# Side-chain changes in a minibinder against a DUF1572 family protein

The target, a DUF1572 family protein from a Rhodothermales bacterium: MPVPSVAADARILLLREIRTMQQEVQALPSDKLLWRCPSGITNSIGTLGLHLAGNLRHFVGKGVGGLDYTRDRTREFEARDLTRQEVVDELALAANDVEVALASVSADQLERPITVGNVETSTQRFLLHLSAHAALHVGQAGYLRRILTGEERSVGVTPLADLQD

The starting binder, 83 residues long: GREARKRALRRLLRALRVAIAHARRRLRRAIRRDANGEDDDDDDPGATPEERAEERRERVEWDLRLFLSLIANYRSTRARLAQ

A model of the two together, with the target as the first chain:
């Protein structure tokens, strides 16, 4: 059996985290809580959702897949007027872009250098970074939602069934 | 240019066909698991049978929405290429 590429693995992991972030947003009881930041928290659940969507569309969709996306990073961190459904919809666009961009990535593309700010690394390593980055923000959203709502039950803990291709 | 744009659209259509195949397999698996009442050996031992059933249905719905959105993207891209 052929060994799956890092791109195929990143596709699976990123889709799982996008779905989980949508669940965190949908589990909030109101749109108002989407933007709430208690003491010590700088990024609301809404901001985490918008940031995850924009980040993946920019680096995976455009950066790896060549898709036509223009990121508005300022809006990711400053928007306060979207509904839960609008944030879910932004994340759905990211899922579409991830599926397309990582559908067939060659070994040559994975080895290709990419520069982010002043850091140069391989596309392969950057995809692993993006997978970890997505999981970090999903974890932040999950704890924040349960703090805000008093809900003790998570939406799911990295479900292993989602690792199946 | 027009020819460069058409080449990019053809590459996108090829990627979309592969993405649709991935999404279809995932949807079929979700449907089978829902029909059979199959859950993961998962990390959430506190979920009730009712919560697990709802999660299975939500996975089917999510996979269906992604699959249909990729079909819509394919149709739109094909129409753009024909222009």
């Amino acid at each position: 059996m052929p060994v799956p590429s890092v791109a195929a693995d990143a596709r699976i992991l990123l889709l799982r985290e996008i779905r989980t972030m949508q669940q965190e947003v949908q589990a909030l009881p109101s749109d108002k809580l989407l933007w709430r930041c208690p003491s010590g928290i700088t990024n609301s659940i809404g901001t985490l959702g918008l940031h995850l969507a924009g980040n993946l569309r920019h680096f995976v969709g455009k950066g790896v897949g060549g898709l036509d996306y223009t990121r508005d990073r300022t809006r990711e961190f400053e928007a306060r007027d979207l509904t839960r459904q609008e944030v879910v919809d932004e994340l759905a666009l990211a899922a579409n872009d991830v599926e397309v961009a990582l559908a067939s990535v060659s070994a040559d593309q994975l080895e290709r250098p990419i520069t982010v700010g002043n850091v140069e690394t391989s596309t392969q390593r950057f995809l692993l970074h993006l997978s970890a980055h997505a999981a970090l923000h999903v974890g932040q959203a999950g704890y924040l939602r349960r703090i805000l709502t008093g809900e003790e039950r998570s939406v799911g803990v990295t479900p292993l069934a989602d690792l199946q291709d | 240019g027009r020819e460069a744009r058409k080449r990019a659209l053809r590459r996108l259509l090829r990627a979309l066909r592969v993405a649709i195949a991935h999404a279809r397999r995932r949807l079929r698996r979700a449907i089978r698991r829902d029909a059979n009442g199959e859950d993961d050996d998962d990390d959430d031992p506190g979920a009730t049978p009712e919560e697990r059933a709802e999660e299975r249905r939500e996975r089917v719905e999510w996979d269906l929405r992604l699959f249909l959105s990729l079909i819509a993207n394919y149709r739109s891209t094909r129409a753009r290429l024909a222009q």

The site combined target helices, bearing R11, L15, R19, Q23 and N96 to V100, with a stretch from E152 to D165 that was mostly loop. The binder faced it with two helices and the acidic loop between them.

All structures and binding effects here are computed estimates that experiments would have to confirm. Each mutant was built on, and compared with, the best design so far, called the incumbent. Residues belong to the binder unless assigned to the target.

## H22->R and A47->S

H22, in helix 1, packed against target R11 and A103, while A47, in the loop, grazed target R153. Computed binding went down sharply. R22 placed a positive charge beside target R11, probably an unfavorable pairing, and S47 found no steady partner.

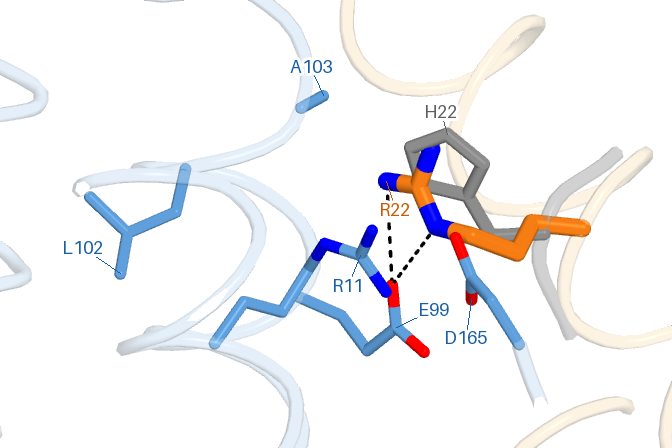
H22->R near target R11, A103 and D165, with the old side chain gray, the new one orange and target residues blue. Throughout, dashed lines are the polar contacts of just the one model drawn; the text goes by what most predictions agree on, which may be fewer bonds.

## E58->S and N73->R

In helix 2, E58 brushed target R19 and Q23, and N73 hydrogen-bonded to target N96. The modelled interface improved, making this mutant the incumbent. S58 hydrogen-bonded to target R19, while the longer R73 kept the N96 bond and added a salt bridge to target D97. Either could have contributed.

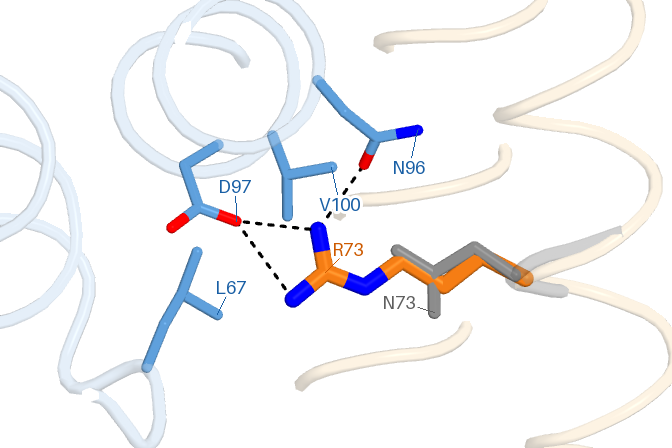
N73->R with target N96 and D97.

## A15->V and L70->F

A15, in helix 1, barely reached target V100 and A103, and L70, in helix 2, rested on target E99. The predicted loss was large, with no reliable binding pose. Both side chains grew, so crowding is one possible cause.

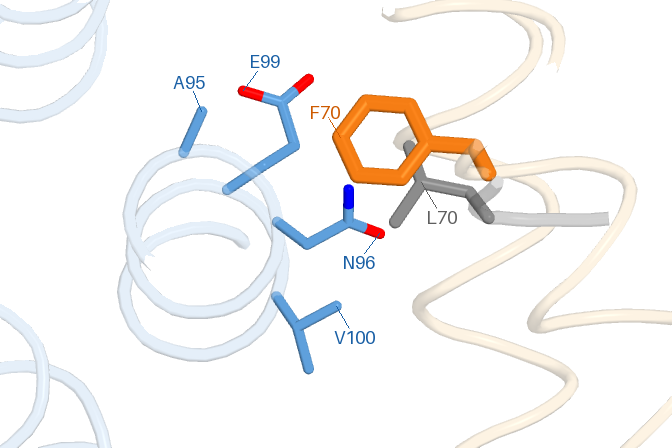
L70->F beside target N96, E99 and V100.

## D40->L, D43->N and A47->E

In the loop, D40 packed on target A161, D43 had no steady partner, and A47 skimmed target R153. This mutant was predicted to bind much more weakly. The new side chains made glancing contacts at most, and the salt bridges from D44 to target R153 and E55 to target R19 vanished, suggesting a wider disturbance.

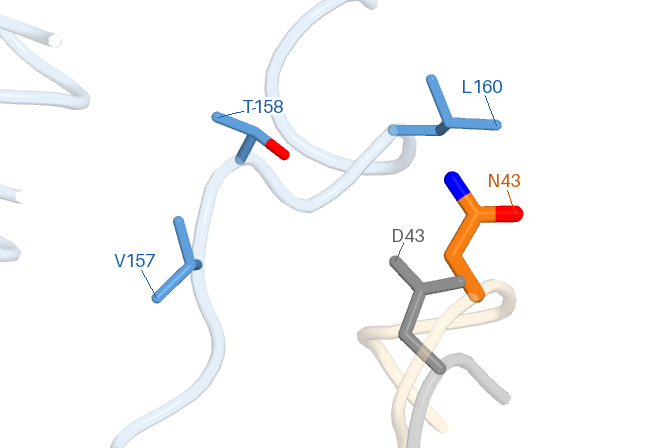
D43->N near target V157, T158 and L160.

## A47->T and E55->Q

A47 lay at the edge of target R153. E55, in helix 2, formed a salt bridge with target R19 and a hydrogen bond with target Q23. Computed binding went down. Neutral Q55 held neither partner, a likely cause, although D44 also lost its bridge to target R153, which T47 only grazed.

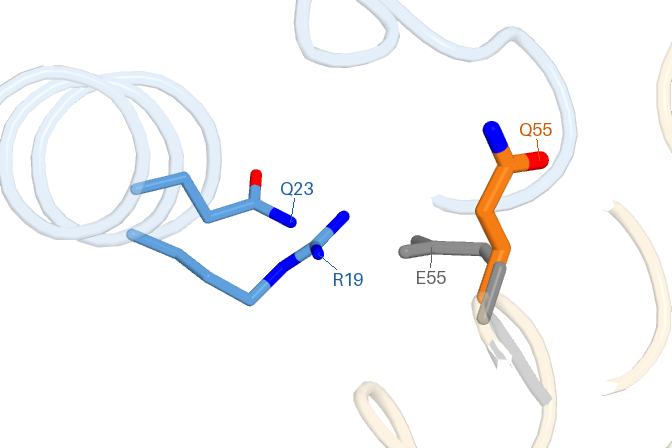
E55->Q with target R19 and Q23.

## D43->K and G46->R

Both loop residues were largely idle: D43 had no lasting contact, and G46 just reached target R153. A large predicted gain made this the new incumbent. R46 formed a salt bridge with target E152, packed on target R153 and engaged it in a backbone hydrogen bond. K43 only brushed target V155, so the contacts pointed to R46, though neither change was tested alone.

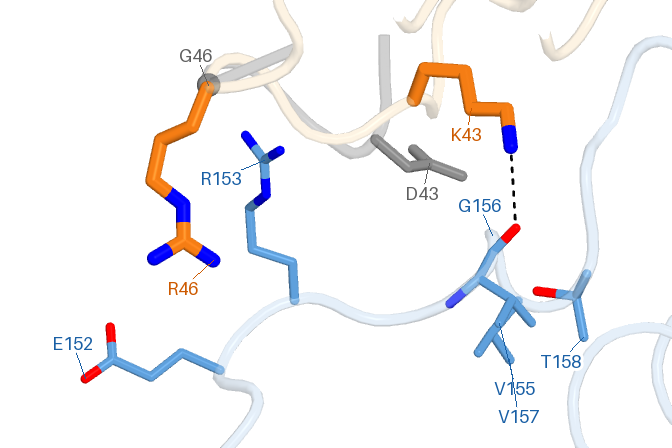
G46->R and D43->K near target E152, R153 and V155.

## H22->Y, K43->F and R73->Y

H22 packed on target R11, K43 grazed target V155, and R73 bonded to target N96 and D97. The modelled interface deteriorated badly. Y22 still packed, but F43 had no steady contact, and Y73 traded both polar bonds for packing on target V100, probably a poor exchange.

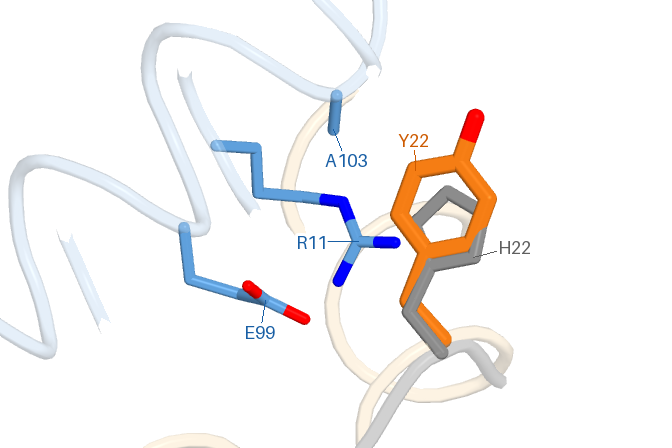
H22->Y with target R11, E99 and A103.

## R26->K and L66->A

R26, in helix 1, formed a salt bridge with target E99, while L66, in helix 2, packed on target A95 and N96. Computed binding fell steeply, and no dependable pose emerged. Lysine keeps the charge but lacks arginine's reach and forked end, and alanine removes packing surface, so either could have been responsible.

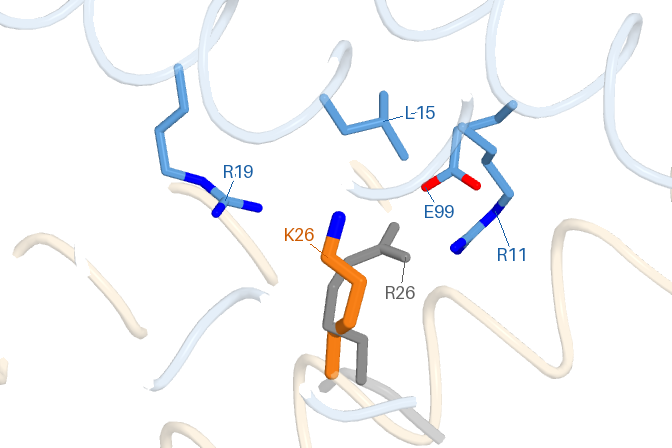
R26->K near target R11 and E99.

## L12->F and A19->F

In helix 1, L12 lightly touched target L67 and V100, and A19 sat against target E99 and V100. The mutant showed a large predicted loss and could not be placed confidently. Where a methyl group already met the target, an aromatic ring probably lacked room.

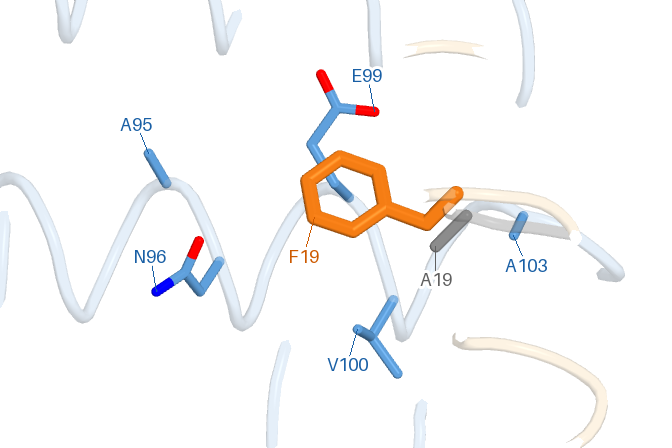
A19->F beside target E99, V100 and A103.

## D42->S and R65->N

D42, in the loop, packed on target L160 and hydrogen-bonded to its backbone, whereas R65, in helix 2, had no steady partner. Computed binding was about the same, and the incumbent stayed. S42 merely brushed target T158 to L160 and N65 remained unengaged, suggesting that the aspartate's contacts were dispensable.

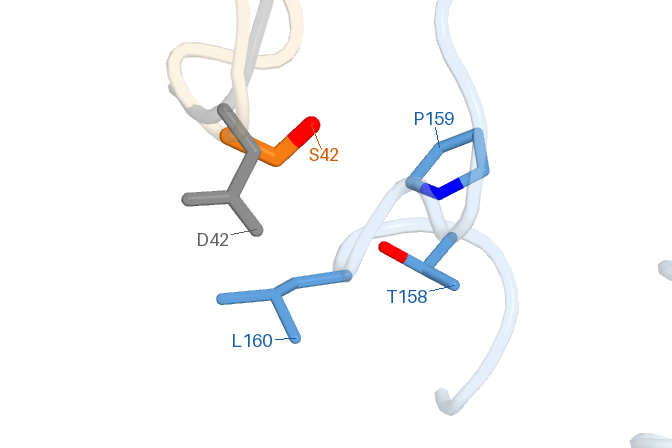
D42->S with target T158, P159 and L160.

## V18->I, A19->R and A23->Q

Along helix 1, V18 packed on target A103, A19 lay on target E99 and V100, and A23 grazed target E99. Much weaker binding was predicted, without a trustworthy pose. Three larger side chains may have kept the helices apart, even though arginine's charge might seem to suit target E99.

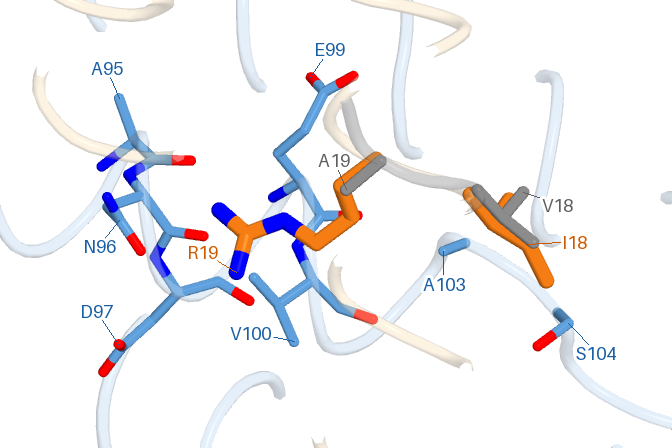
A19->R and V18->I, laid onto the incumbent's pose, near target E99, V100 and A103.

## L16->F and K43->E

L16, in helix 1, packed on target V100, and K43 skimmed target V155. The modelled interface deteriorated markedly. F16 still met target V100, while E43 had no steady partner. Restoring negative charge to the acidic loop may have hurt, but the contacts offered no clear explanation.

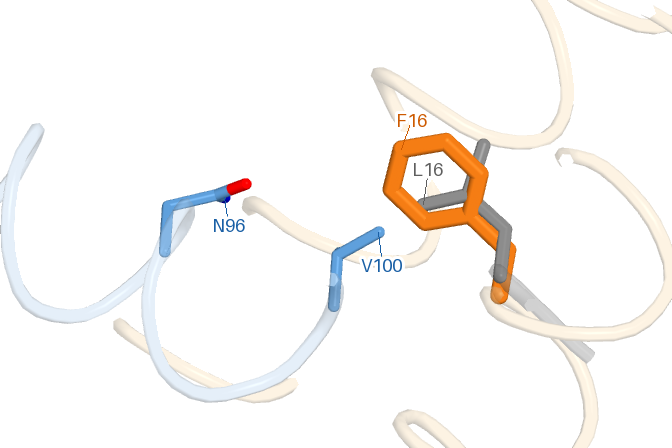
L16->F with target N96 and V100.

## A19->I and R26->Q

A19 rested on target E99 and V100, and R26 paired with that same glutamate. Computed binding dropped heavily, leaving no credible pose. Branched isoleucine probably crowded the contact, and neutral glutamine could not supply the salt bridge.

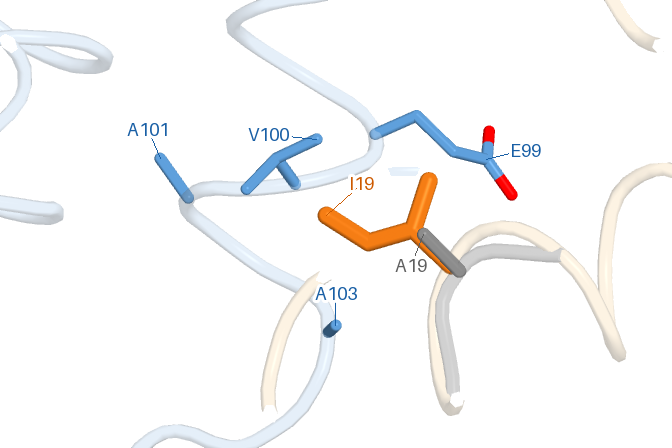
A19->I, laid onto the incumbent's pose, beside target E99 and V100.

## D41->E, D42->S and D63->E

Neither D41 in the loop nor D63 in helix 2 had a steady target contact, while D42 held target L160. This mutant was predicted to bind more tightly and became the incumbent. This time S42 kept both the packing and the backbone hydrogen bond, and K43 now packed on target G156. Neither glutamate engaged the target, so the benefit may have been indirect.

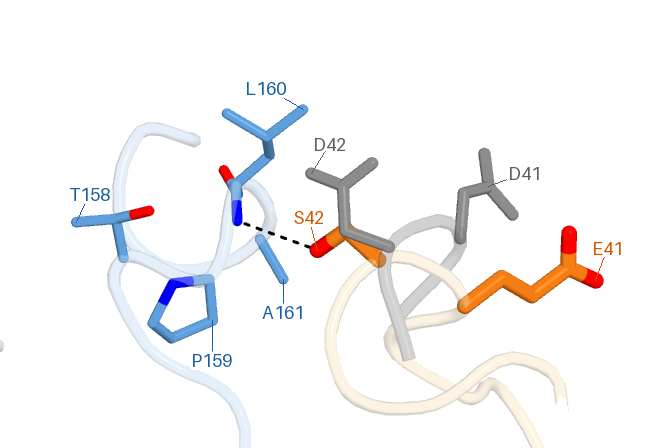
D42->S and D41->E near target P159, L160 and A161.

## E51->L and L70->A

In helix 2, E51 formed a salt bridge with target R153, and L70 packed on target N96 and E99. A large predicted loss followed. L51 packed on the arginine but could not pair with its charge, A70 barely reached target N96, and S42 released target L160. Lost charge pairing and lost packing probably both mattered.

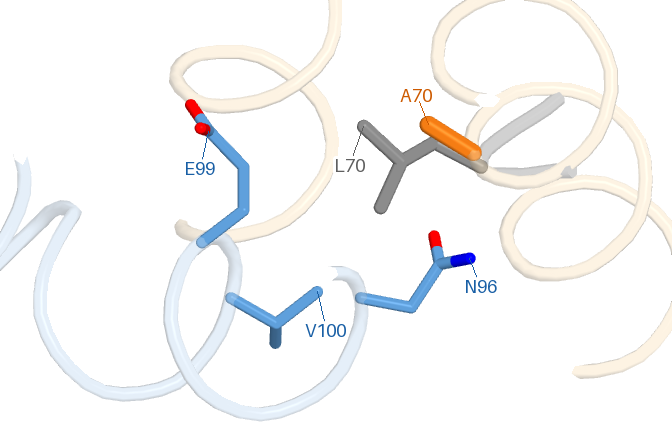
L70->A with target N96, E99 and V100.

## A15->E, R59->M and L70->F

A15 grazed target V100 and A103, and L70 lay on target N96 and E99. R59, in helix 2, packed on target R19 and formed a salt bridge with target D162. Computed binding went down substantially. E15 made only light contacts, and F70 added packing on target V100. M59 lost the bridge to target D162, and D44 its bridge to target R153, which may have outweighed the extra packing.

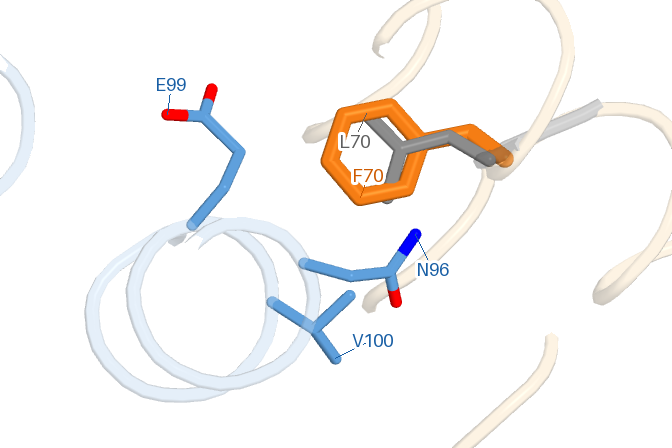
L70->F against target N96, E99 and V100.

## E55->K, L66->F and L70->Y

E55 bonded to target R19 and Q23, while the two leucines covered target A95, N96 and E99. The mutant was predicted to bind far more weakly, and its pose was uncertain. Lysine would face target R19 with a like charge, and two rings may have overfilled the leucines' space.

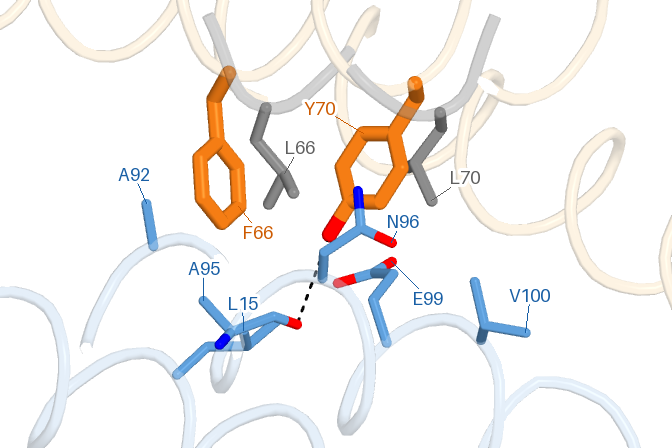
L66->F and L70->Y near target A95, N96 and E99.

## The resulting design

The best design carried D41->E, D42->S, D43->K, G46->R, E58->S, D63->E and N73->R. It was predicted to bind much more tightly than the start, with a confidently modelled interface.

Its sequence: GREARKRALRRLLRALRVAIAHARRRLRRAIRRDANGEDDESKDPRATPEERAEERRSRVEWELRLFLSLIARYRSTRARLAQ

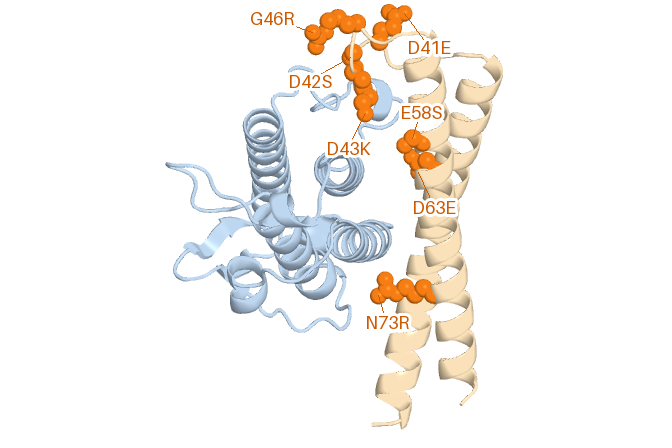
The whole final complex, with the target pale blue, the binder pale orange and side chains that differ from the start as orange spheres.

## What this target wants from a binder

Against target A95 to A103, the predictions favored compact, aliphatic packing: alanine at binder position 19 and leucines at 16, 66 and 70. Every mutant that enlarged A19 or replaced L66 lost its reliable pose, and those with smaller or aromatic residues at 70 also fared badly. W62 packed on target L15 and R19 but was never varied.

Around this patch, the predictions favored complementary charge: R26 for target E99, R73 for target D97, R59 for target D162, E55 for target R19, and D44 and E51 for target R153. Serines at 42 and 58 supplied hydrogen bonds. The loop did best with K43 and R46, which finally packed on target G156 and P159 and on target R153, respectively; the bridge to target E152 did not persist.

The predictions argued against adding bulk between the helices, neutralizing or reversing paired charges, and replacing H22 beside target R11 with arginine or tyrosine. Because changes always came in groups, these preferences remain inferences.